Designing a nanobody against a probable nicotinate-nucleotide adenylyltransferase

A loop tyrosine, its ring and backbone both within a binder's reach, marks this site on a probable nicotinate-nucleotide adenylyltransferase from Prevotellaceae. All structures and binding outcomes here are computational predictions, not measurements, and experiments would have to confirm them.

Target sequence: MKPSSTPPQTHHIGIFGGSFNPVHLGHIALAKQLLEQTYLEEIWFVVSPLNPFKKEACDLLDNEKRLELTRLSLENEPGLIVSDFEFHLPKPSYTYRTLCELSATYPDKDFTLIMGADNWLSFAHWDHHEDILCRYPIMVYPRPHHIVDPATLPPHVTLTNTPLYPFNSTDIRHCIRQGMPIRSMVKPEIEAKVVDYYRQLFQQQGQ

Starting nanobody: QVQLVESGGGLVQPGRSLRLSCAASGYTIELGRIAWYRQAPGKQRELVASIIRRGIIKYADSVKGRFTISRDNGKNTVYLQMNSLKPEDTAVYYCNVKTGKYWGQGTQVTVSS

Predicted structure:
Amino acid sequence: MKPSSTPPQTHHIGIFGGSFNPVHLGHIALAKQLLEQTYLEEIWFVVSPLNPFKKEACDLLDNEKRLELTRLSLENEPGLIVSDFEFHLPKPSYTYRTLCELSATYPDKDFTLIMGADNWLSFAHWDHHEDILCRYPIMVYPRPHHIVDPATLPPHVTLTNTPLYPFNSTDIRHCIRQGMPIRSMVKPEIEAKVVDYYRQLFQQQGQ
Amino acid sequence: QVQLVESGGGLVQPGRSLRLSCAASGYTIELGRIAWYRQAPGKQRELVASIIRRGIIKYADSVKGRFTISRDNGKNTVYLQMNSLKPEDTAVYYCNVKTGKYWGQGTQVTVSS
């Protein structure tokens, strides 16, 4: 059997927003599974520029460093793209604004919102959530302890068959505070930078 | 592993109809892009129709208004309803998921008087 000689343009883009503080192997494995299992041709890791000014946000690495770490992590991952799109939006930035501006900037692309089950279960509290549902397909990936009943999903919202990934960014930051290794949690290419950047951040804060 | 099994081809007279089916296993068609391609002897394989989700459907110009792609998520099956068949529709028809990656074995459609 011969394949087609004319591959299609990349028109179907998944939007995977997050702070990526830092990006980890779970993020990347999930995104690769979504490319394999769905109609998505690319997934954009849209790094969120948080506006934290409360003490609870003290372990947030600088926007440009989070972007750099994410870019390096995706360098050899076909179809996975880092984006600083939200950095250039009026603050505060929320998901509906980002999706609207993406659609206006890239009218030839079709955007699908990717979110975890934890976010889906609280989605009704998001600003403009009904407008998001109206305009954008949503792919919900499973998360531990956050059960989504597929029978309750509205049209254009689909639960994915992706595995549960046991890593999260909080665990990585915790390991660094305690001097514990983080290999096998992040791409080898960024491991040393992750340790250095977060150690420096914690020292500046007296942690 | 992904398997795609096409059926429903055959020999028909011009003006008649056929319905092709593509049963998928190892792939959830609700999440994917599913397409029908065809290849006539001596020609390149060409897109006939594709469906991603409700309301996102493409057709080749040569089949618009005559062919209809649909799916049944419960049966994990995609259909191509082919009406008003013409001799130039003669080809092996292939089901494809993941743009160019997973293919069925094909089903022959021959339109001849």

Numbering runs sequentially along each chain, not by an antibody scheme. The tyrosine is the target's Tyr39, and the starting nanobody meets it with Leu31, Ile52 and Arg53. Every mutation is made in the nanobody, starting from the current lead, the best design so far.

1. Changing glycine 32 to asparagine, lysine 98 to aspartate and lysine 101 to arginine is expected to reduce affinity sharply. In the lead, CDR3 residues Lys98 and Lys101 both contact the target's Glu36, the latter through a salt bridge. An aspartate could repel that glutamate, but the mutant has no reliable modelled position, and the three effects cannot be separated.

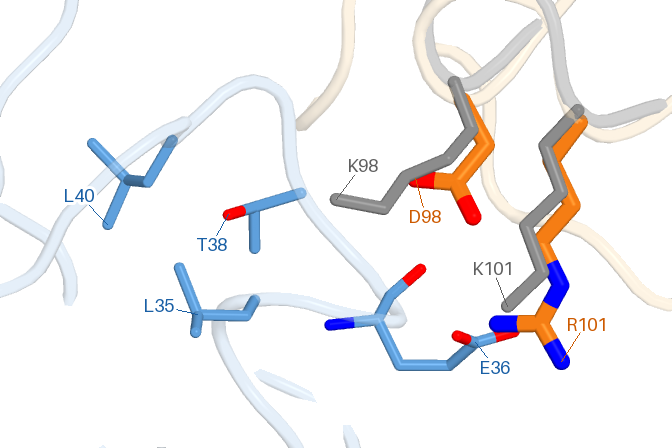
Lysine 98 to aspartate and lysine 101 to arginine, overlaid on the earlier pose near Leu35 and Glu36, with old side chains gray, new ones orange and target residues blue. These views use one predicted model apiece and draw its polar contacts as dashes; the text counts only contacts that most of the models share.

2. With arginine 54 to tyrosine in CDR2, predicted binding is much weaker. The arginine only grazes the target's His156, so its contacts do not explain why this mutant cannot be placed with confidence.

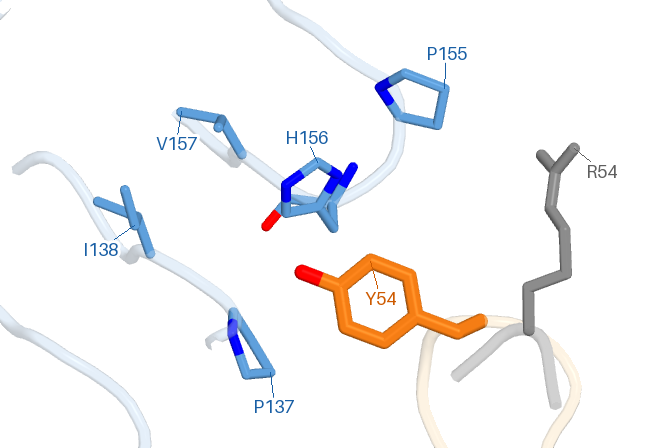
Arginine 54 to tyrosine, beside target Pro155, His156 and Val157.

3. The arginine 33 to tyrosine mutant is expected to be a far weaker binder. This CDR1 arginine just brushes the target's Tyr39, and the mutant yields no dependable complex, leaving the cause unclear.

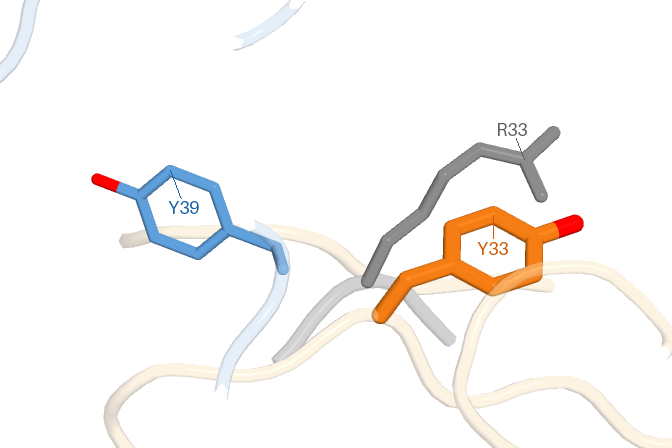
Arginine 33 to tyrosine, beside target Tyr39.

4. Tyrosine 27 to glutamine, glycine 32 to serine and arginine 33 to isoleucine, all in CDR1, are together expected to reduce affinity greatly. Tyr27 rests against the target's Gln37, while the other two hardly reach the target. Losing the ring may matter, but the mutant's placement is too uncertain to tell.

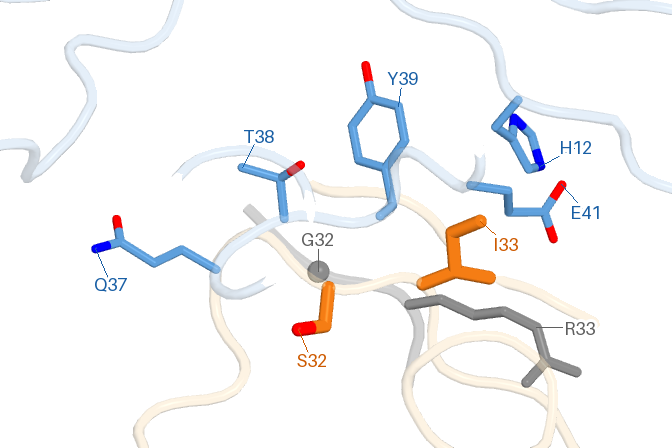
Glycine 32 to serine and arginine 33 to isoleucine, near target Gln37, Thr38 and Tyr39.

5. For threonine 28 to serine, glycine 32 to arginine and isoleucine 52 to valine, predicted binding is far weaker. Thr28 hydrogen bonds to the target's Asn161, and Ile52 lies against its His12 and Tyr39. Trimming both while adding bulk at position 32 could spoil the fit, though no trustworthy model confirms this.

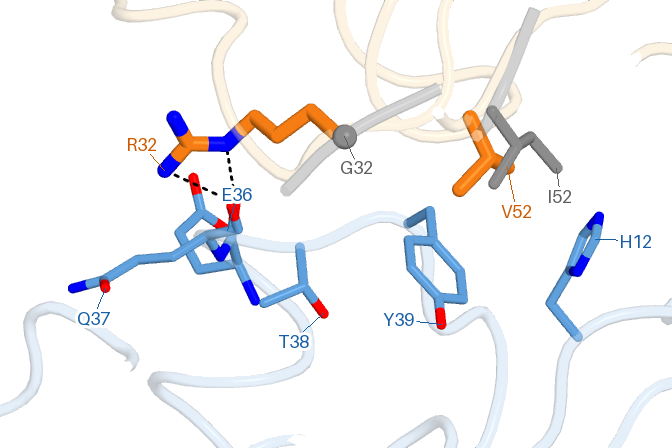
Glycine 32 to arginine and isoleucine 52 to valine, near target His12, Thr38 and Tyr39.

6. Combining tyrosine 27 to arginine, arginine 53 to leucine and glycine 100 to isoleucine gives what is expected to be a weaker binder. The mutant gives up the ring against the target's Gln37, along with Arg53's hydrogen bond to Tyr39 and salt bridge to Asp110. Gly100 has no steady contact to lose. The new arrangement is uncertain, and no single mutation can be blamed.

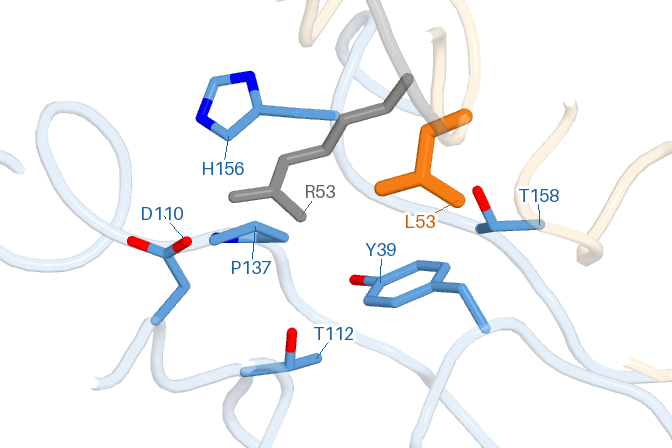
Arginine 53 to leucine, near target Tyr39, Asp110 and Pro137.

7. Arginine 53 to leucine alone leaves predicted binding about the same. Leucine forfeits both polar links but still touches the target's Tyr39 and Pro137, and now reaches His156, as does the nanobody's Ile56. Nonpolar contact appears to compensate for the salt bridge. The starting design remains the lead.

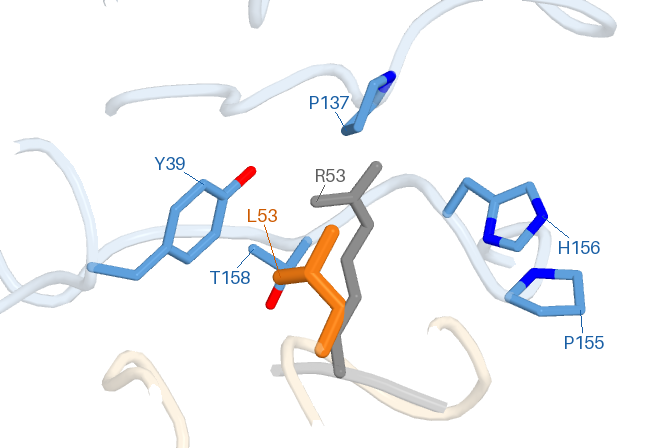
Arginine 53 to leucine, with the old binder overlaid on the new pose near target Tyr39, Pro137 and His156.

8. Threonine 28 to serine, glutamate 30 to glutamine and isoleucine 52 to arginine are jointly expected to reduce affinity steeply. The original residues touch the target's Asn161, Thr158 and the His12–Tyr39 pair, respectively. A long, charged arginine may suit the last spot poorly, but this is a guess, since the mutant finds no clear orientation.

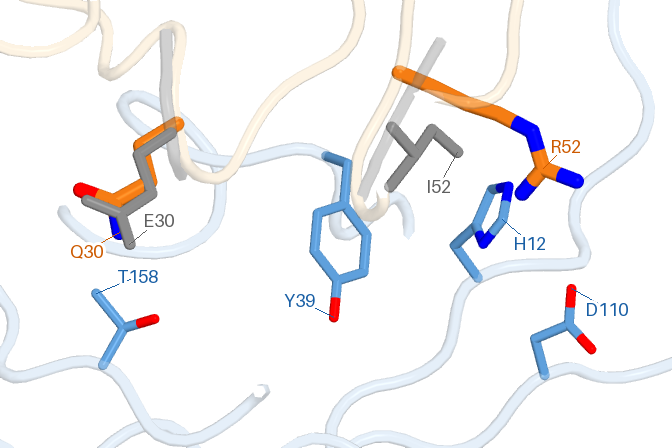
Glutamate 30 to glutamine and isoleucine 52 to arginine, near target His12, Tyr39 and Thr158.

9. Leucine 31 to glutamine, arginine 53 to leucine and threonine 99 to glutamine are together expected to enhance affinity. Gln31 keeps the leucine's backbone bond to the target's Tyr39, and its amide adds hydrogen bonds to Thr158 and the Leu159 backbone. Leu53 nestles against Tyr39, His156 and Thr158. Gln99, replacing a threonine without steady contacts, bonds to Glu41 and the Tyr39 backbone. The nanobody also shifts: its Arg54 now bonds to the backbone of Leu153 and Pro154, while its Lys101 loses the salt bridge to Glu36. This mutant becomes the current lead.

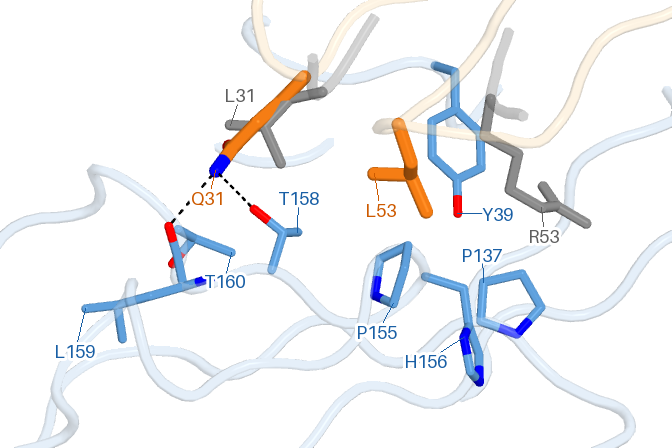
Leucine 31 to glutamine and arginine 53 to leucine, near target Tyr39, His156, Thr158 and Leu159.

10. Predicted binding is weaker with arginine 54 to proline. Proline stays against the target's Pro155 and makes a backbone bond to His156, but cannot donate the arginine's hydrogen bonds to Leu153 and Pro154. The nanobody's Gln31 also loses its bond to Thr158, suggesting that the disturbance spreads.

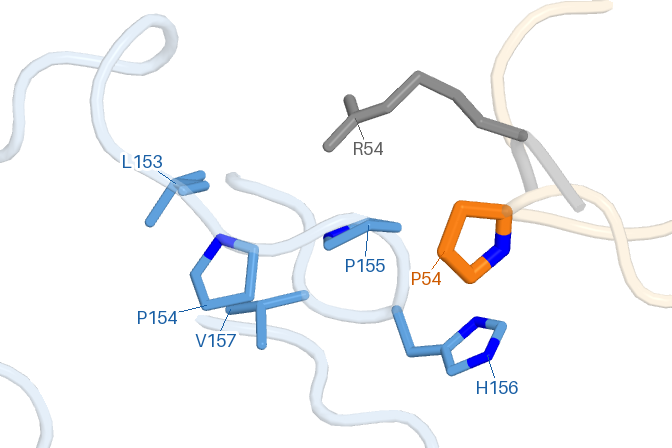
Arginine 54 to proline, beside target Leu153, Pro154, Pro155 and His156.

11. Arginine 54 to glycine is expected to make a much weaker binder, and no convincing complex emerges. Glycine has no side chain to bond with the target's backbone or to cover Pro155, which may be why it fares worse than proline.

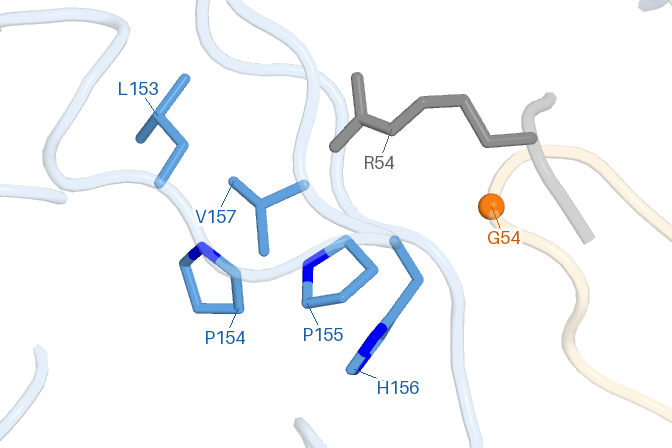
Arginine 54 to glycine, beside target Leu153, Pro154 and Pro155.

12. Returning glutamine 31 to leucine is expected to reduce affinity. The backbone bond to the target's Tyr39 survives, but leucine cannot hydrogen bond to Thr158 or Leu159. The nanobody's Leu53 loses contact with His156 and Thr158, and restored bonds to Glu36 do not make up the difference. This reversal isolates Gln31 as a contributor to the lead.

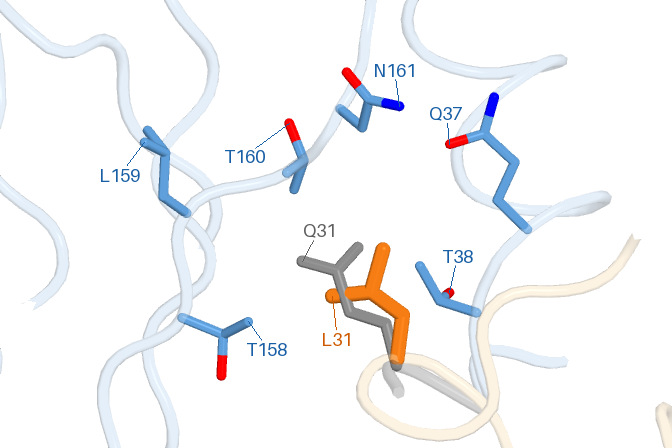
Glutamine 31 to leucine, near target Thr38, Thr158 and Leu159.

13. With glycine 32 to serine, predicted binding is stronger, and the mutant takes over as lead. Like glycine, serine only skims the target's Gln37, Thr38 and Tyr39. The nanobody's Tyr27 gains a bond to the Glu36 backbone, while its Gln99 loses one to Glu41. These contacts explain little, although serine may steady CDR1 by being less flexible.

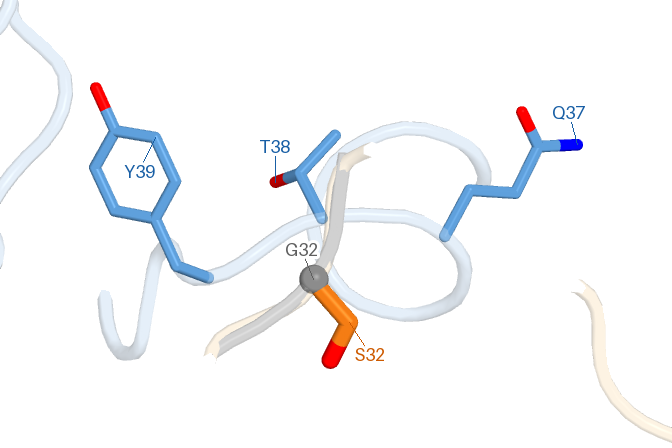
Glycine 32 to serine, beside target Gln37, Thr38 and Tyr39.

14. Arginine 33 to tyrosine is expected to enhance affinity, and it is carried forward. Both side chains lie against the target's Tyr39, but a ring may match that aromatic surface better. The nanobody's Ile56 also gains contact with His156, and its Gln99 bonds to the Tyr39 backbone. The same mutation fared badly in mutant 3, so its value seems to depend on the shifted pose or the intervening mutations.

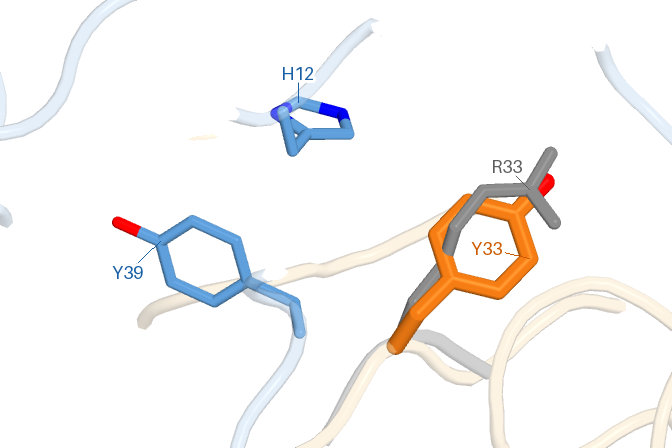
Arginine 33 to tyrosine, near target His12 and Tyr39.

15. The mutant with isoleucine 52 to asparagine, leucine 53 to isoleucine and tyrosine 102 to tryptophan is expected to be a far weaker binder. Ile52 and Leu53 both press on the target's Tyr39, whereas Tyr102 scarcely reaches Glu36. Added polarity and altered branching may disrupt the fit around Tyr39, but the mutant cannot be positioned reliably and no mutation is isolated.

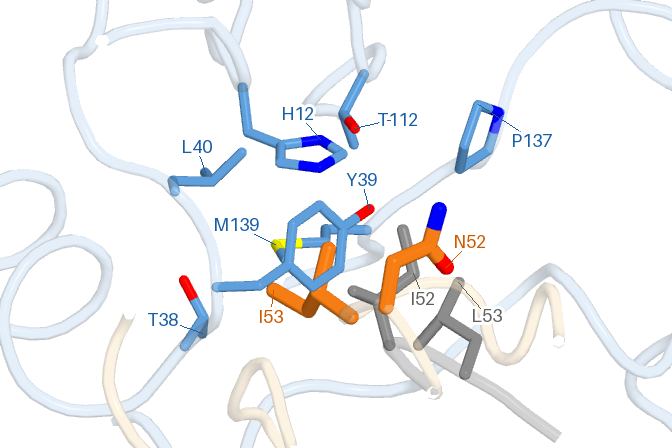
Isoleucine 52 to asparagine and leucine 53 to isoleucine, overlaid on the earlier pose near target His12, Tyr39 and Pro137.

Mutant 14 is the best design overall. It carries Gln31, Ser32, Tyr33, Leu53 and Gln99, has a confidently modelled interface, and is expected to be a much stronger binder than the starting nanobody.

Final nanobody: QVQLVESGGGLVQPGRSLRLSCAASGYTIEQSYIAWYRQAPGKQRELVASIILRGIIKYADSVKGRFTISRDNGKNTVYLQMNSLKPEDTAVYYCNVKQGKYWGQGTQVTVSS

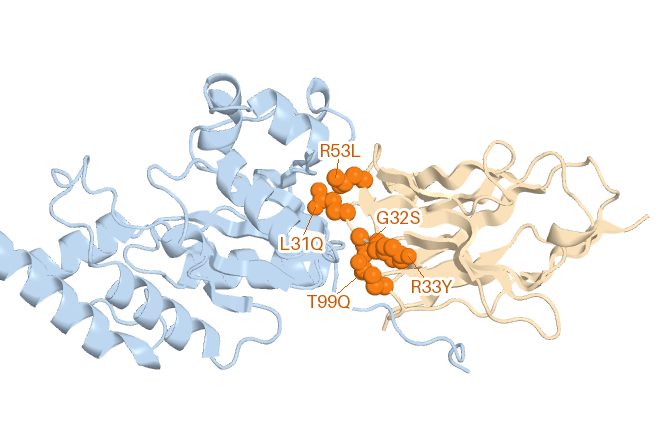
The final complex, with the target pale blue, the nanobody pale orange and side chains that differ from the start as orange spheres.

The predictions favor a binder that surrounds the target's Tyr39 with aromatic and nonpolar side chains, here Tyr33, Ile52 and Leu53, and bonds to its backbone from positions 31 and 99. They also favor side chains that hydrogen bond to other exposed target backbone: Gln31 to Leu159, Arg54 to Leu153, and Lys98 to Leu35, Thr38 and Leu40. A small serine suits position 32, and the starting salt bridges to Asp110 and Glu36 appear dispensable.

In this pose, the predictions argue against leucine at position 31 and against proline or glycine at 54. Replacing Tyr27, Ile52 or Lys98 also calls for caution, although each was changed only alongside other residues.